# Mutating a nanobody against Imm1, one residue at a time

The target was the immunity protein Imm1 from Actinomycetes.

Target sequence: MESWTLTDGAAPMSADTVTEVLRSRIAAGKLDTWLESASGRSLAVVSNTERAMVMLLEHPGDPGEHAADPGADADGWSDGFELSNGQSDEYPDTDTVPLGEAFRIVRHILATGRPPADAAWVVDR

Starting nanobody, numbered sequentially along the chain: QLQLVESGGGLVQAGGSMRLSCAASRNIGSYHLGWHRQAPGKQRELVAKIHKGKAEYADSVKGRFTISRDNTKNTVYLQMNSLKVEDTAVYYCAARQPPFTDDYWGQGTQVTVSS

This is the structural model for those sequences.
Amino acid sequence: MESWTLTDGAAPMSADTVTEVLRSRIAAGKLDTWLESASGRSLAVVSNTERAMVMLLEHPGDPGEHAADPGADADGWSDGFELSNGQSDEYPDTDTVPLGEAFRIVRHILATGRPPADAAWVVDR
Amino acid sequence: QLQLVESGGGLVQAGGSMRLSCAASRNIGSYHLGWHRQAPGKQRELVAKIHKGKAEYADSVKGRFTISRDNTKNTVYLQMNSLKVEDTAVYYCAARQPPFTDDYWGQGTQVTVSS
Repeated sequence: MESWTLTDGAAPMSADTVTEVLRSRIAAGKLDTWLESASGRSLAVVSNTERAMVMLLEHPGDPGEHAADPGADADGWSDGFELSNGQSDEYPDTDTVPLGEAFRIVRHILATGRPPADAAWVVDR
Repeated sequence: QLQLVESGGGLVQAGGSMRLSCAASRNIGSYHLGWHRQAPGKQRELVAKIHKGKAEYADSVKGRFTISRDNTKNTVYLQMNSLKVEDTAVYYCAARQPPFTDDYWGQGTQVTVSS
């Protein structure tokens, strides 16, 4: 099982602890959360408090893969995805997921190395 | 490394039109893309940006400039109409892959508008 670490505190993360850490950070207004693995993978969770963009990189410079919501309004957009540098992003709703789904995906990645088989997933490579 | 190369700049008379192109070295479909410009003695400023189909413009260029993209050619464009002398600047293409904060920049293309 690969080990994961929260980048802005160097705290170890596991499937058992990550949901509460994500929820606590979002509640405190820390809307972007980055995890790194021992093998050099990165996992970003950027929330607007309702939804999250979830992106997984296999190595530095990887275009990545991200969680999708094909059931969302194809023309829908949401804003408020605040990054650590103060920049605020907007994303199509189909490129984000509700927070509950984001937590489920992140837990599964930390536990198994991959998203759940039933999660909508886009390879950006 | 994503590389961006601008082209299409040059000399144009006031009231004229010009189209700038920015060719990307790989697929940029998920990127936030934009054009910035820097006039002599001034700070670089955003001119236009596009993400997927959503475009935004600086007030000074609204109604005159149009940003667009062609994902099959990995290219972003800036159509500039009704050019003014104050549009004279070096124009830079920029790209950022969300949710990352780092920008990739081209080397720029000179646009000179003469009266």

All structures and binding effects here are computed estimates, and it would take experiments to confirm them.

## Step 1: Arg96→Asn

Arg96, in the binder's CDR3 loop, formed a salt bridge with the target's Asp89. The prediction classed Arg96→Asn as strongly affinity-reducing, so the starting design remained the template, the best design so far and the basis for the next mutation.

The variant could not be placed reliably on the target. Asparagine is short and neutral, so losing the salt bridge was the likely cause.

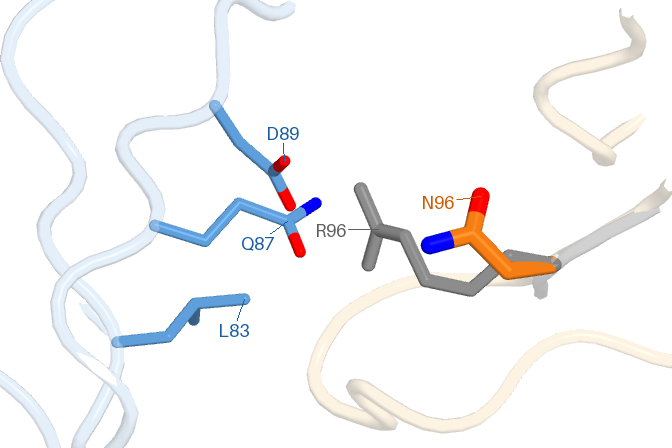
Arg96→Asn laid onto the template's pose, with the old side chain in gray, the new one in orange, and target residues Leu83, Gln87 and Asp89 in blue. Each close-up shows one of several predicted models, with close polar atoms joined by dashes; the discussion ignores those that don't recur across predictions.

## Step 2: Arg96→Ser

Arg96→Ser put a small hydroxyl side chain in place of the same partner of target Asp89. In predicted binding, it fell far short of the template and was dropped.

Again, no dependable binding geometry emerged. Serine can form hydrogen bonds, but that probably could not make up for arginine's charge and reach.

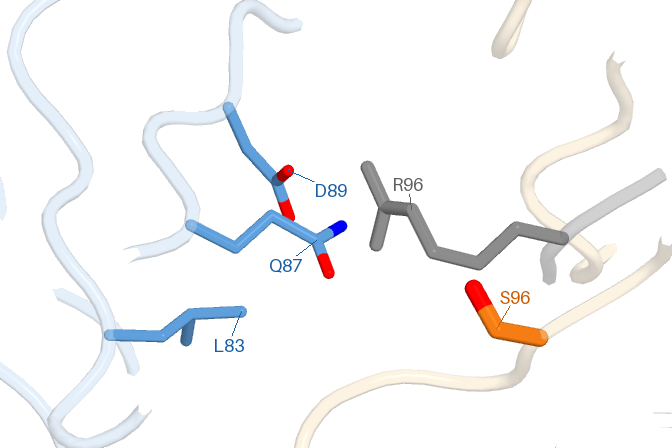
Arg96→Ser, shown with the target's Leu83, Gln87 and Asp89.

## Step 3: Pro98→Ser

Further along CDR3, Pro98 rested against the target's Tyr91. Applied to the template, Pro98→Ser was predicted to disfavor binding heavily, and proline stayed.

The modelled complex was too uncertain to read contacts from. Proline restricts the backbone and offers a nonpolar ring that sits well against aromatic residues, and serine may have given up both advantages.

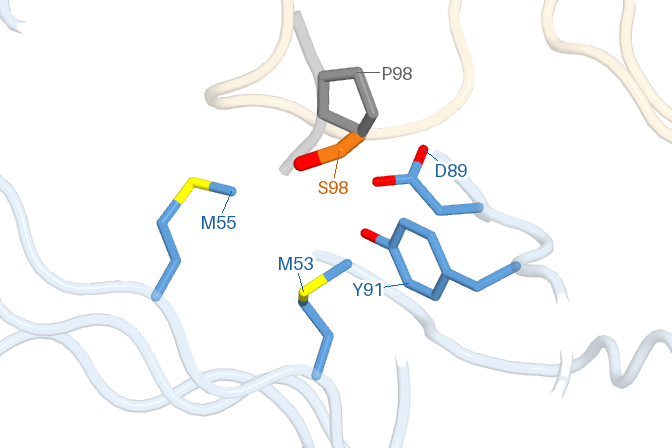
Pro98→Ser among target residues Met53, Met55, Asp89 and Tyr91.

## Step 4: Lys52→Arg

In CDR2, Lys52 lay against the target's Trp77 and Pro92 and made a salt bridge to its Asp95. The binder bearing Lys52→Arg was expected to engage Imm1 about as tightly as the template, which was retained.

Arginine preserved those contacts, suggesting that either long, positive side chain fits here. Elsewhere, binder Asn27 gained a hydrogen bond to the backbone of target Asp124, while binder Gln97 and Pro99 lost their packing against target Pro63 and Met55, respectively.

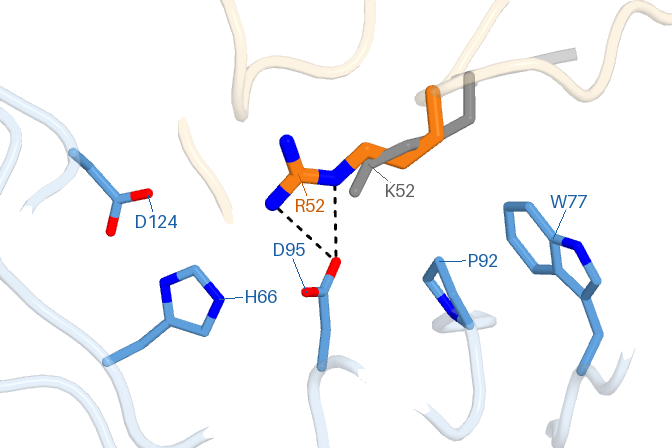
Lys52→Arg with target residues including Trp77, Pro92 and Asp95.

## Step 5: Gln97→Trp

Gln97 in CDR3 touched the target's Pro63 and hydrogen-bonded to its backbone. Gln97→Trp seemed to diminish predicted affinity and was set aside.

The variant's position on Imm1 was unresolved. A bulky, rigid indole may be hard to accommodate so close to the target's backbone.

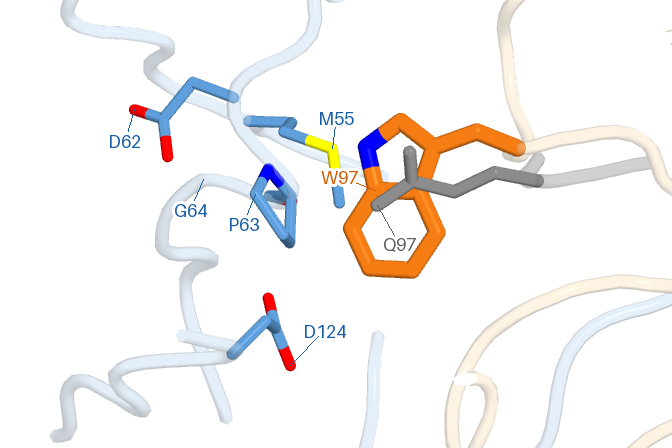
Gln97→Trp with target residues including Met55, Asp62, Pro63 and Gly64.

## Step 6: Gln97→His

Gln97→His brought a smaller, polar ring to the same contact with target Pro63. Its computed effect was roughly affinity-neutral, and the template kept glutamine.

Histidine maintained the packing and the backbone hydrogen bond, and also reached target Met55, although binder His32 lost contact with target Asp89. Keeping that hydrogen bond with little added bulk may explain the tolerance.

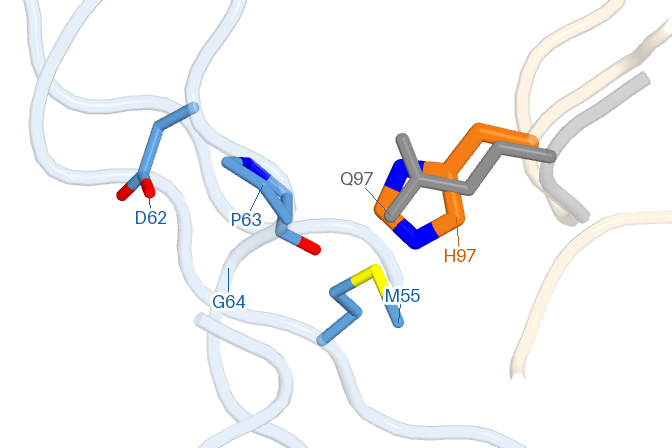
Gln97→His beside the target's Met55, Asp62, Pro63 and Gly64.

## Step 7: Arg96→Asp

Arg96→Asp reversed the charge on the binder's side of the salt bridge to target Asp89. The variant was predicted to underperform the template by a wide margin and was discarded.

There was no trustworthy model of the complex. The mutation presumably replaced an attraction with repulsion between carboxylates, though the neutral replacements had already suggested that losing arginine was costly in itself.

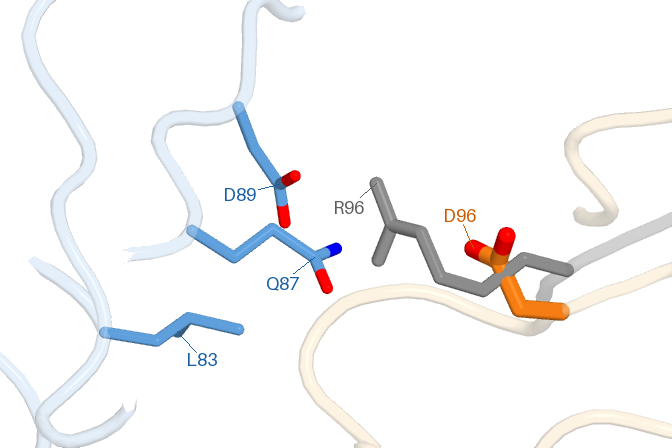
Arg96→Asp with target residues Leu83, Gln87 and Asp89.

## Step 8: Gln97→Asp

The binder's Gln97 offered a neutral amide to the backbone of target Pro63. Introducing Gln97→Asp strongly disfavored binding in the calculations, leaving the template unchanged.

No clear bound arrangement was found. Aspartate's charged side chain cannot donate a hydrogen bond to a backbone carbonyl, as glutamine and histidine can, and the target's nearby Asp62 might also repel it.

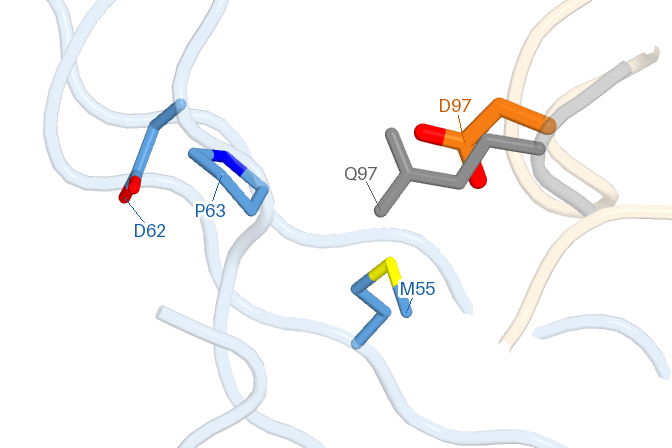
Gln97→Asp laid onto the template's pose, with the target's Met55, Asp62 and Pro63.

## Step 9: His32→Arg

In CDR1, His32 leaned on the target's Asp89. With His32→Arg, the binder was modelled as holding Imm1 about as tightly as the template did, and the mutation was not carried forward.

Arginine formed a salt bridge with target Asp89 and a hydrogen bond to the backbone of target Glu90, while binder Ser30 gained contact with target Asp124. The cost of desolvating and ordering a flexible, charged side chain may have offset these additions.

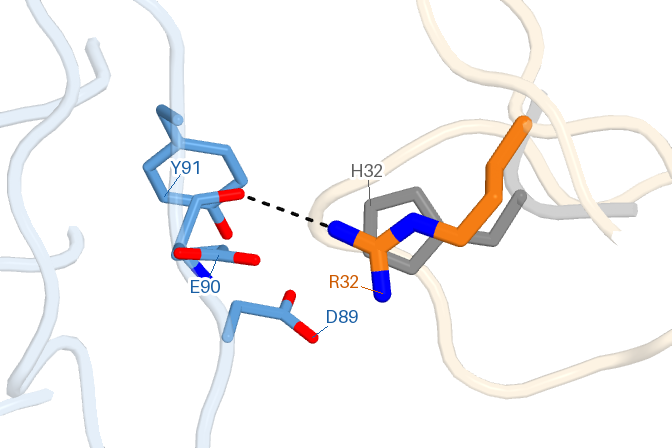
His32→Arg alongside target residues Asp89, Glu90 and Tyr91.

## Step 10: Arg96→Lys

Arg96→Lys kept a positive charge at the CDR3 position paired with target Asp89. It appeared to lower predicted affinity, though less severely than the earlier replacements here, and arginine stayed.

The binding mode was uncertain, so a lysine salt bridge could not be confirmed. The milder loss suggested that charge helps, but that arginine's reach and flat, hydrogen-bonding guanidinium group matter too.

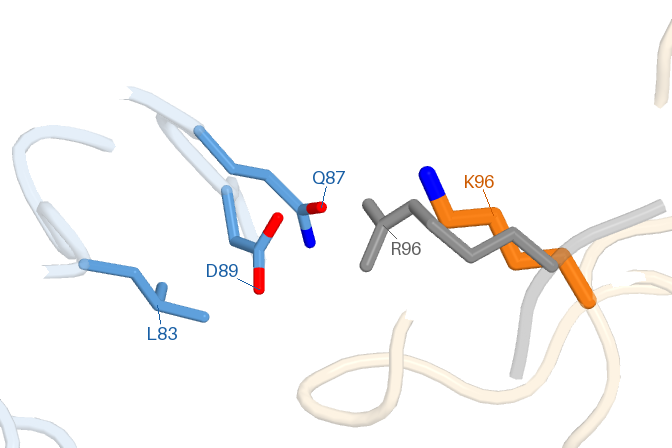
Arg96→Lys, drawn with the target's Leu83, Gln87 and Asp89.

## Step 11: His32→Phe

His32→Phe exchanged the polar CDR1 ring touching target Asp89 for a nonpolar one. The prediction rated it strongly affinity-enhancing, and this variant became the template.

Phenylalanine still met Asp89 and now also packed against the target's Tyr91. Given arginine's neutral result, this position seemed to benefit more from covering an aromatic surface than from pairing with the neighboring acid.

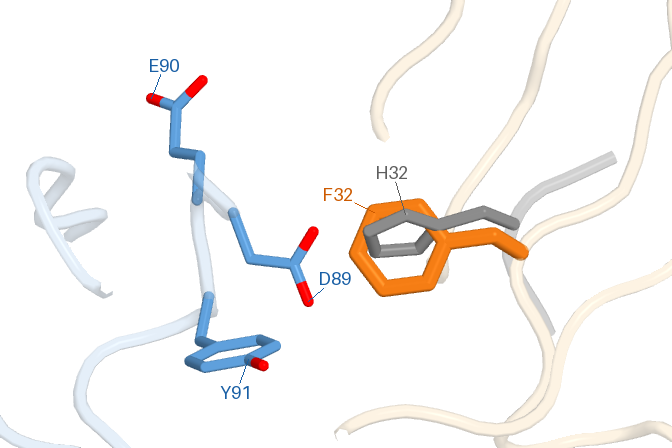
His32→Phe with the target's Asp89, Glu90 and Tyr91.

## Step 12: Glu56→Tyr

Glu56 in CDR2 sat close to another negative charge, the target's Glu90. Glu56→Tyr outperformed the template in predicted binding and was carried forward with Phe32.

Tyrosine made no consistent contact with Imm1 in this model. The gain therefore probably came from relieving repulsion, and it remained open whether another neutral residue would do as well.

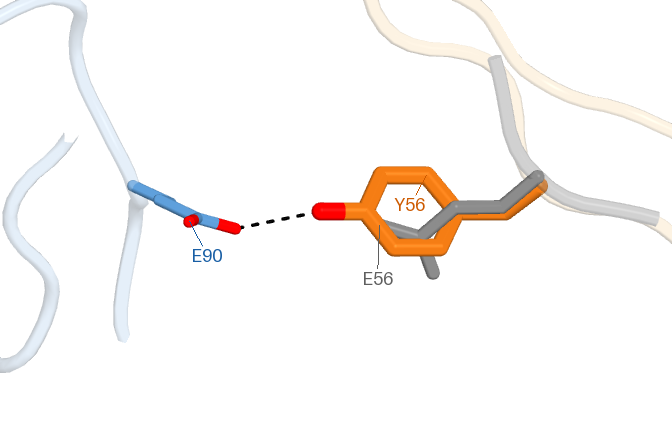
Glu56→Tyr and the target's Glu90.

## Step 13: Thr101→Ile

Thr101 in CDR3 nestled against the target's Leu83 and Asn85. On the updated template, Thr101→Ile was computed to work against binding, so threonine was kept.

Isoleucine touched the same residues, which left the loss unexplained by contacts. Threonine's smaller size or its hydroxyl may better suit this partly polar spot.

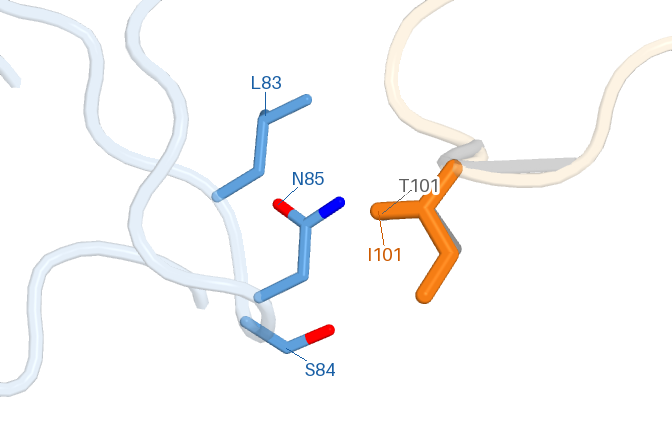
Thr101→Ile next to target residues Leu83, Ser84 and Asn85.

## Step 14: Arg96→Tyr

Arg96→Tyr placed a large, neutral aromatic residue where the binder had its salt bridge to target Asp89. This binder was expected to engage Imm1 far less tightly than the template and was not kept.

Its placement was too doubtful to interpret. Bulk and a hydroxyl apparently could not stand in for arginine's charged tip, even with Phe32 and Tyr56 in the binder.

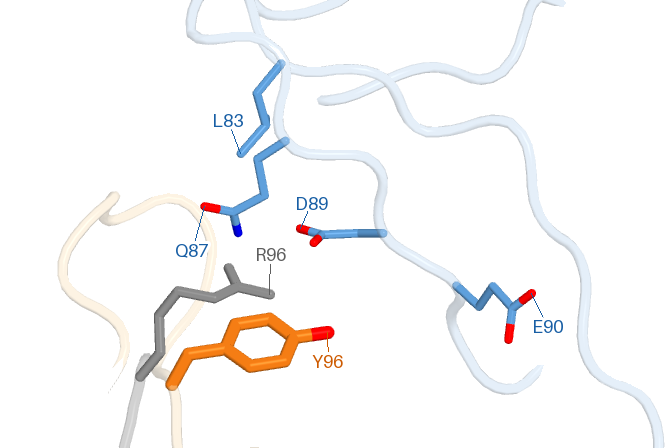
Arg96→Tyr with the target's Leu83, Gln87, Asp89 and Glu90.

## Step 15: Pro98→Tyr

In the current template, Pro98 of CDR3 contacted the target's Met53 as well as its Tyr91. Pro98→Tyr seemed to cut predicted affinity sharply, and proline remained.

The calculation yielded no convincing complex. Since small serine and large tyrosine both fared badly, proline's compact ring and its hold on the loop's shape were probably what counted.

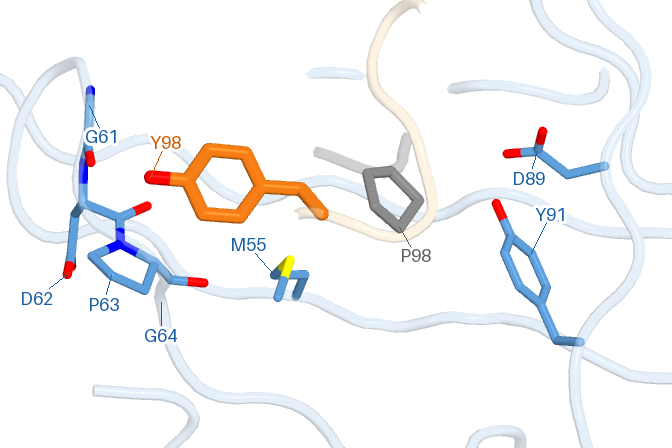
Pro98→Tyr with target residues including Met55, Pro63, Asp89 and Tyr91.

## Step 16: Ser30→Asn

Ser30 in CDR1 lay against the target's Asp124. Ser30→Asn came out as affinity-enhancing in the prediction and joined the template.

Asparagine kept that contact. Binder Asn27 gained packing against target Arg125, while binder Lys54 lost its packing against target Glu90. CDR1 may have settled better against the end of the target chain, although the contacts gave no firm explanation.

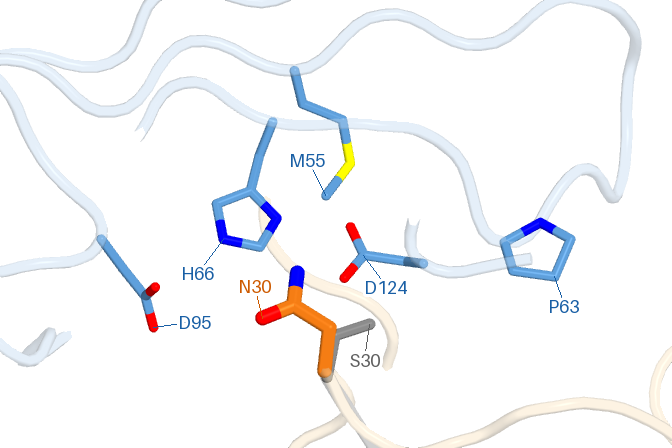
Ser30→Asn with target residues including Pro63, His66 and Asp124.

## Step 17: Arg26→Asn

Arg26 in CDR1 hydrogen-bonded to the backbone of target Gly61 and rested on target Pro63. Arg26→Asn roughly matched the template in computed binding and was not adopted.

Asparagine stayed against Pro63 without the hydrogen bond, suggesting that this bond contributed little.

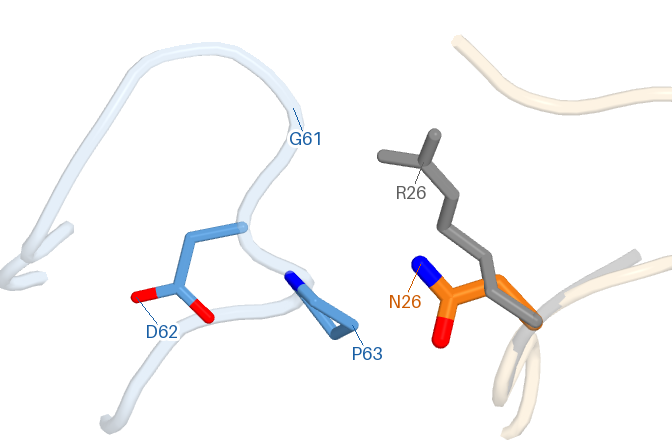
Arg26→Asn beside the target's Gly61, Asp62 and Pro63.

## Step 18: Arg26→Leu

Arg26→Leu put a nonpolar side chain at the same contact with target Gly61 and Pro63. Applied to the template, it was predicted to be about neutral for binding, and arginine stayed.

Leucine only grazed those residues. Position 26 thus appeared to be a tolerant, peripheral part of the interface.

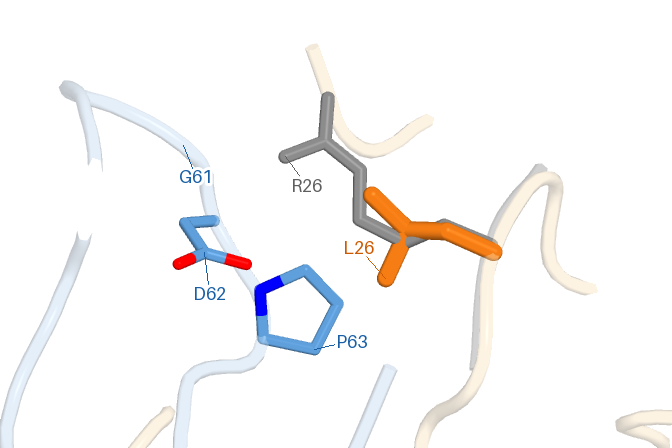
Arg26→Leu with target residues Gly61, Asp62 and Pro63.

## The best design: Ser30→Asn/His32→Phe/Glu56→Tyr

The top-ranked variant carried Ser30→Asn/His32→Phe/Glu56→Tyr and was predicted to bind far better than the starting nanobody.

Final sequence: QLQLVESGGGLVQAGGSMRLSCAASRNIGNYFLGWHRQAPGKQRELVAKIHKGKAYYADSVKGRFTISRDNTKNTVYLQMNSLKVEDTAVYYCAARQPPFTDDYWGQGTQVTVSS

Its interface was modelled with confidence. Here binder Tyr56 hydrogen-bonded to target Glu90, a contact that had not been steady when the tyrosine was introduced.

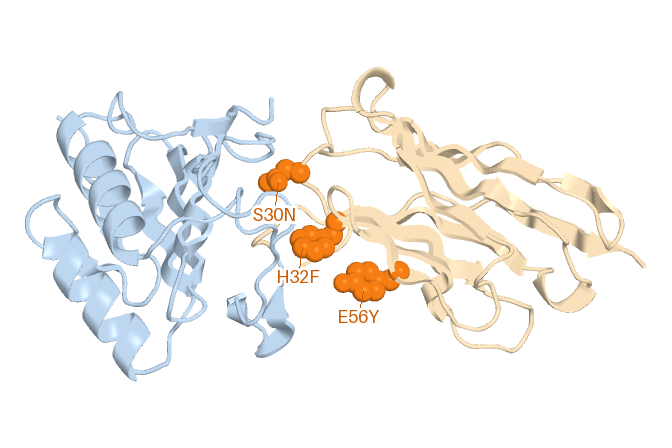
The whole final complex, with Imm1 in pale blue, the binder in pale orange, and the side chains changed by Ser30→Asn/His32→Phe/Glu56→Tyr as orange spheres.

## What Imm1 wants from a binder

The predictions favored a CDR3 with arginine at 96 to pair with target Asp89, proline at 98 against target Tyr91, and glutamine or histidine at 97 to hydrogen-bond to the backbone of target Pro63. Threonine was preferred to isoleucine at 101. Binder Pro99 and Phe100 covered a hydrophobic patch around target Trp34, though neither was varied.

In CDR1, the largest predicted gain came from phenylalanine at 32, against target Asp89 and Tyr91. Asparagine was favored over serine at 30, while position 26 accepted quite different side chains. In CDR2, the models favored an uncharged tyrosine at 56 near target Glu90, and accepted lysine or arginine at 52 opposite target Asp95. The binder's His51 and Lys54, also unvaried, lay against target Trp77, with Lys54 forming a salt bridge to target Glu90.

The predictions argued against replacing the binder's Arg96, even with lysine, against giving up its Pro98, and against putting tryptophan at 97. They also disfavored acidic side chains at binder positions 56, 96 and 97, which face an already acidic target surface.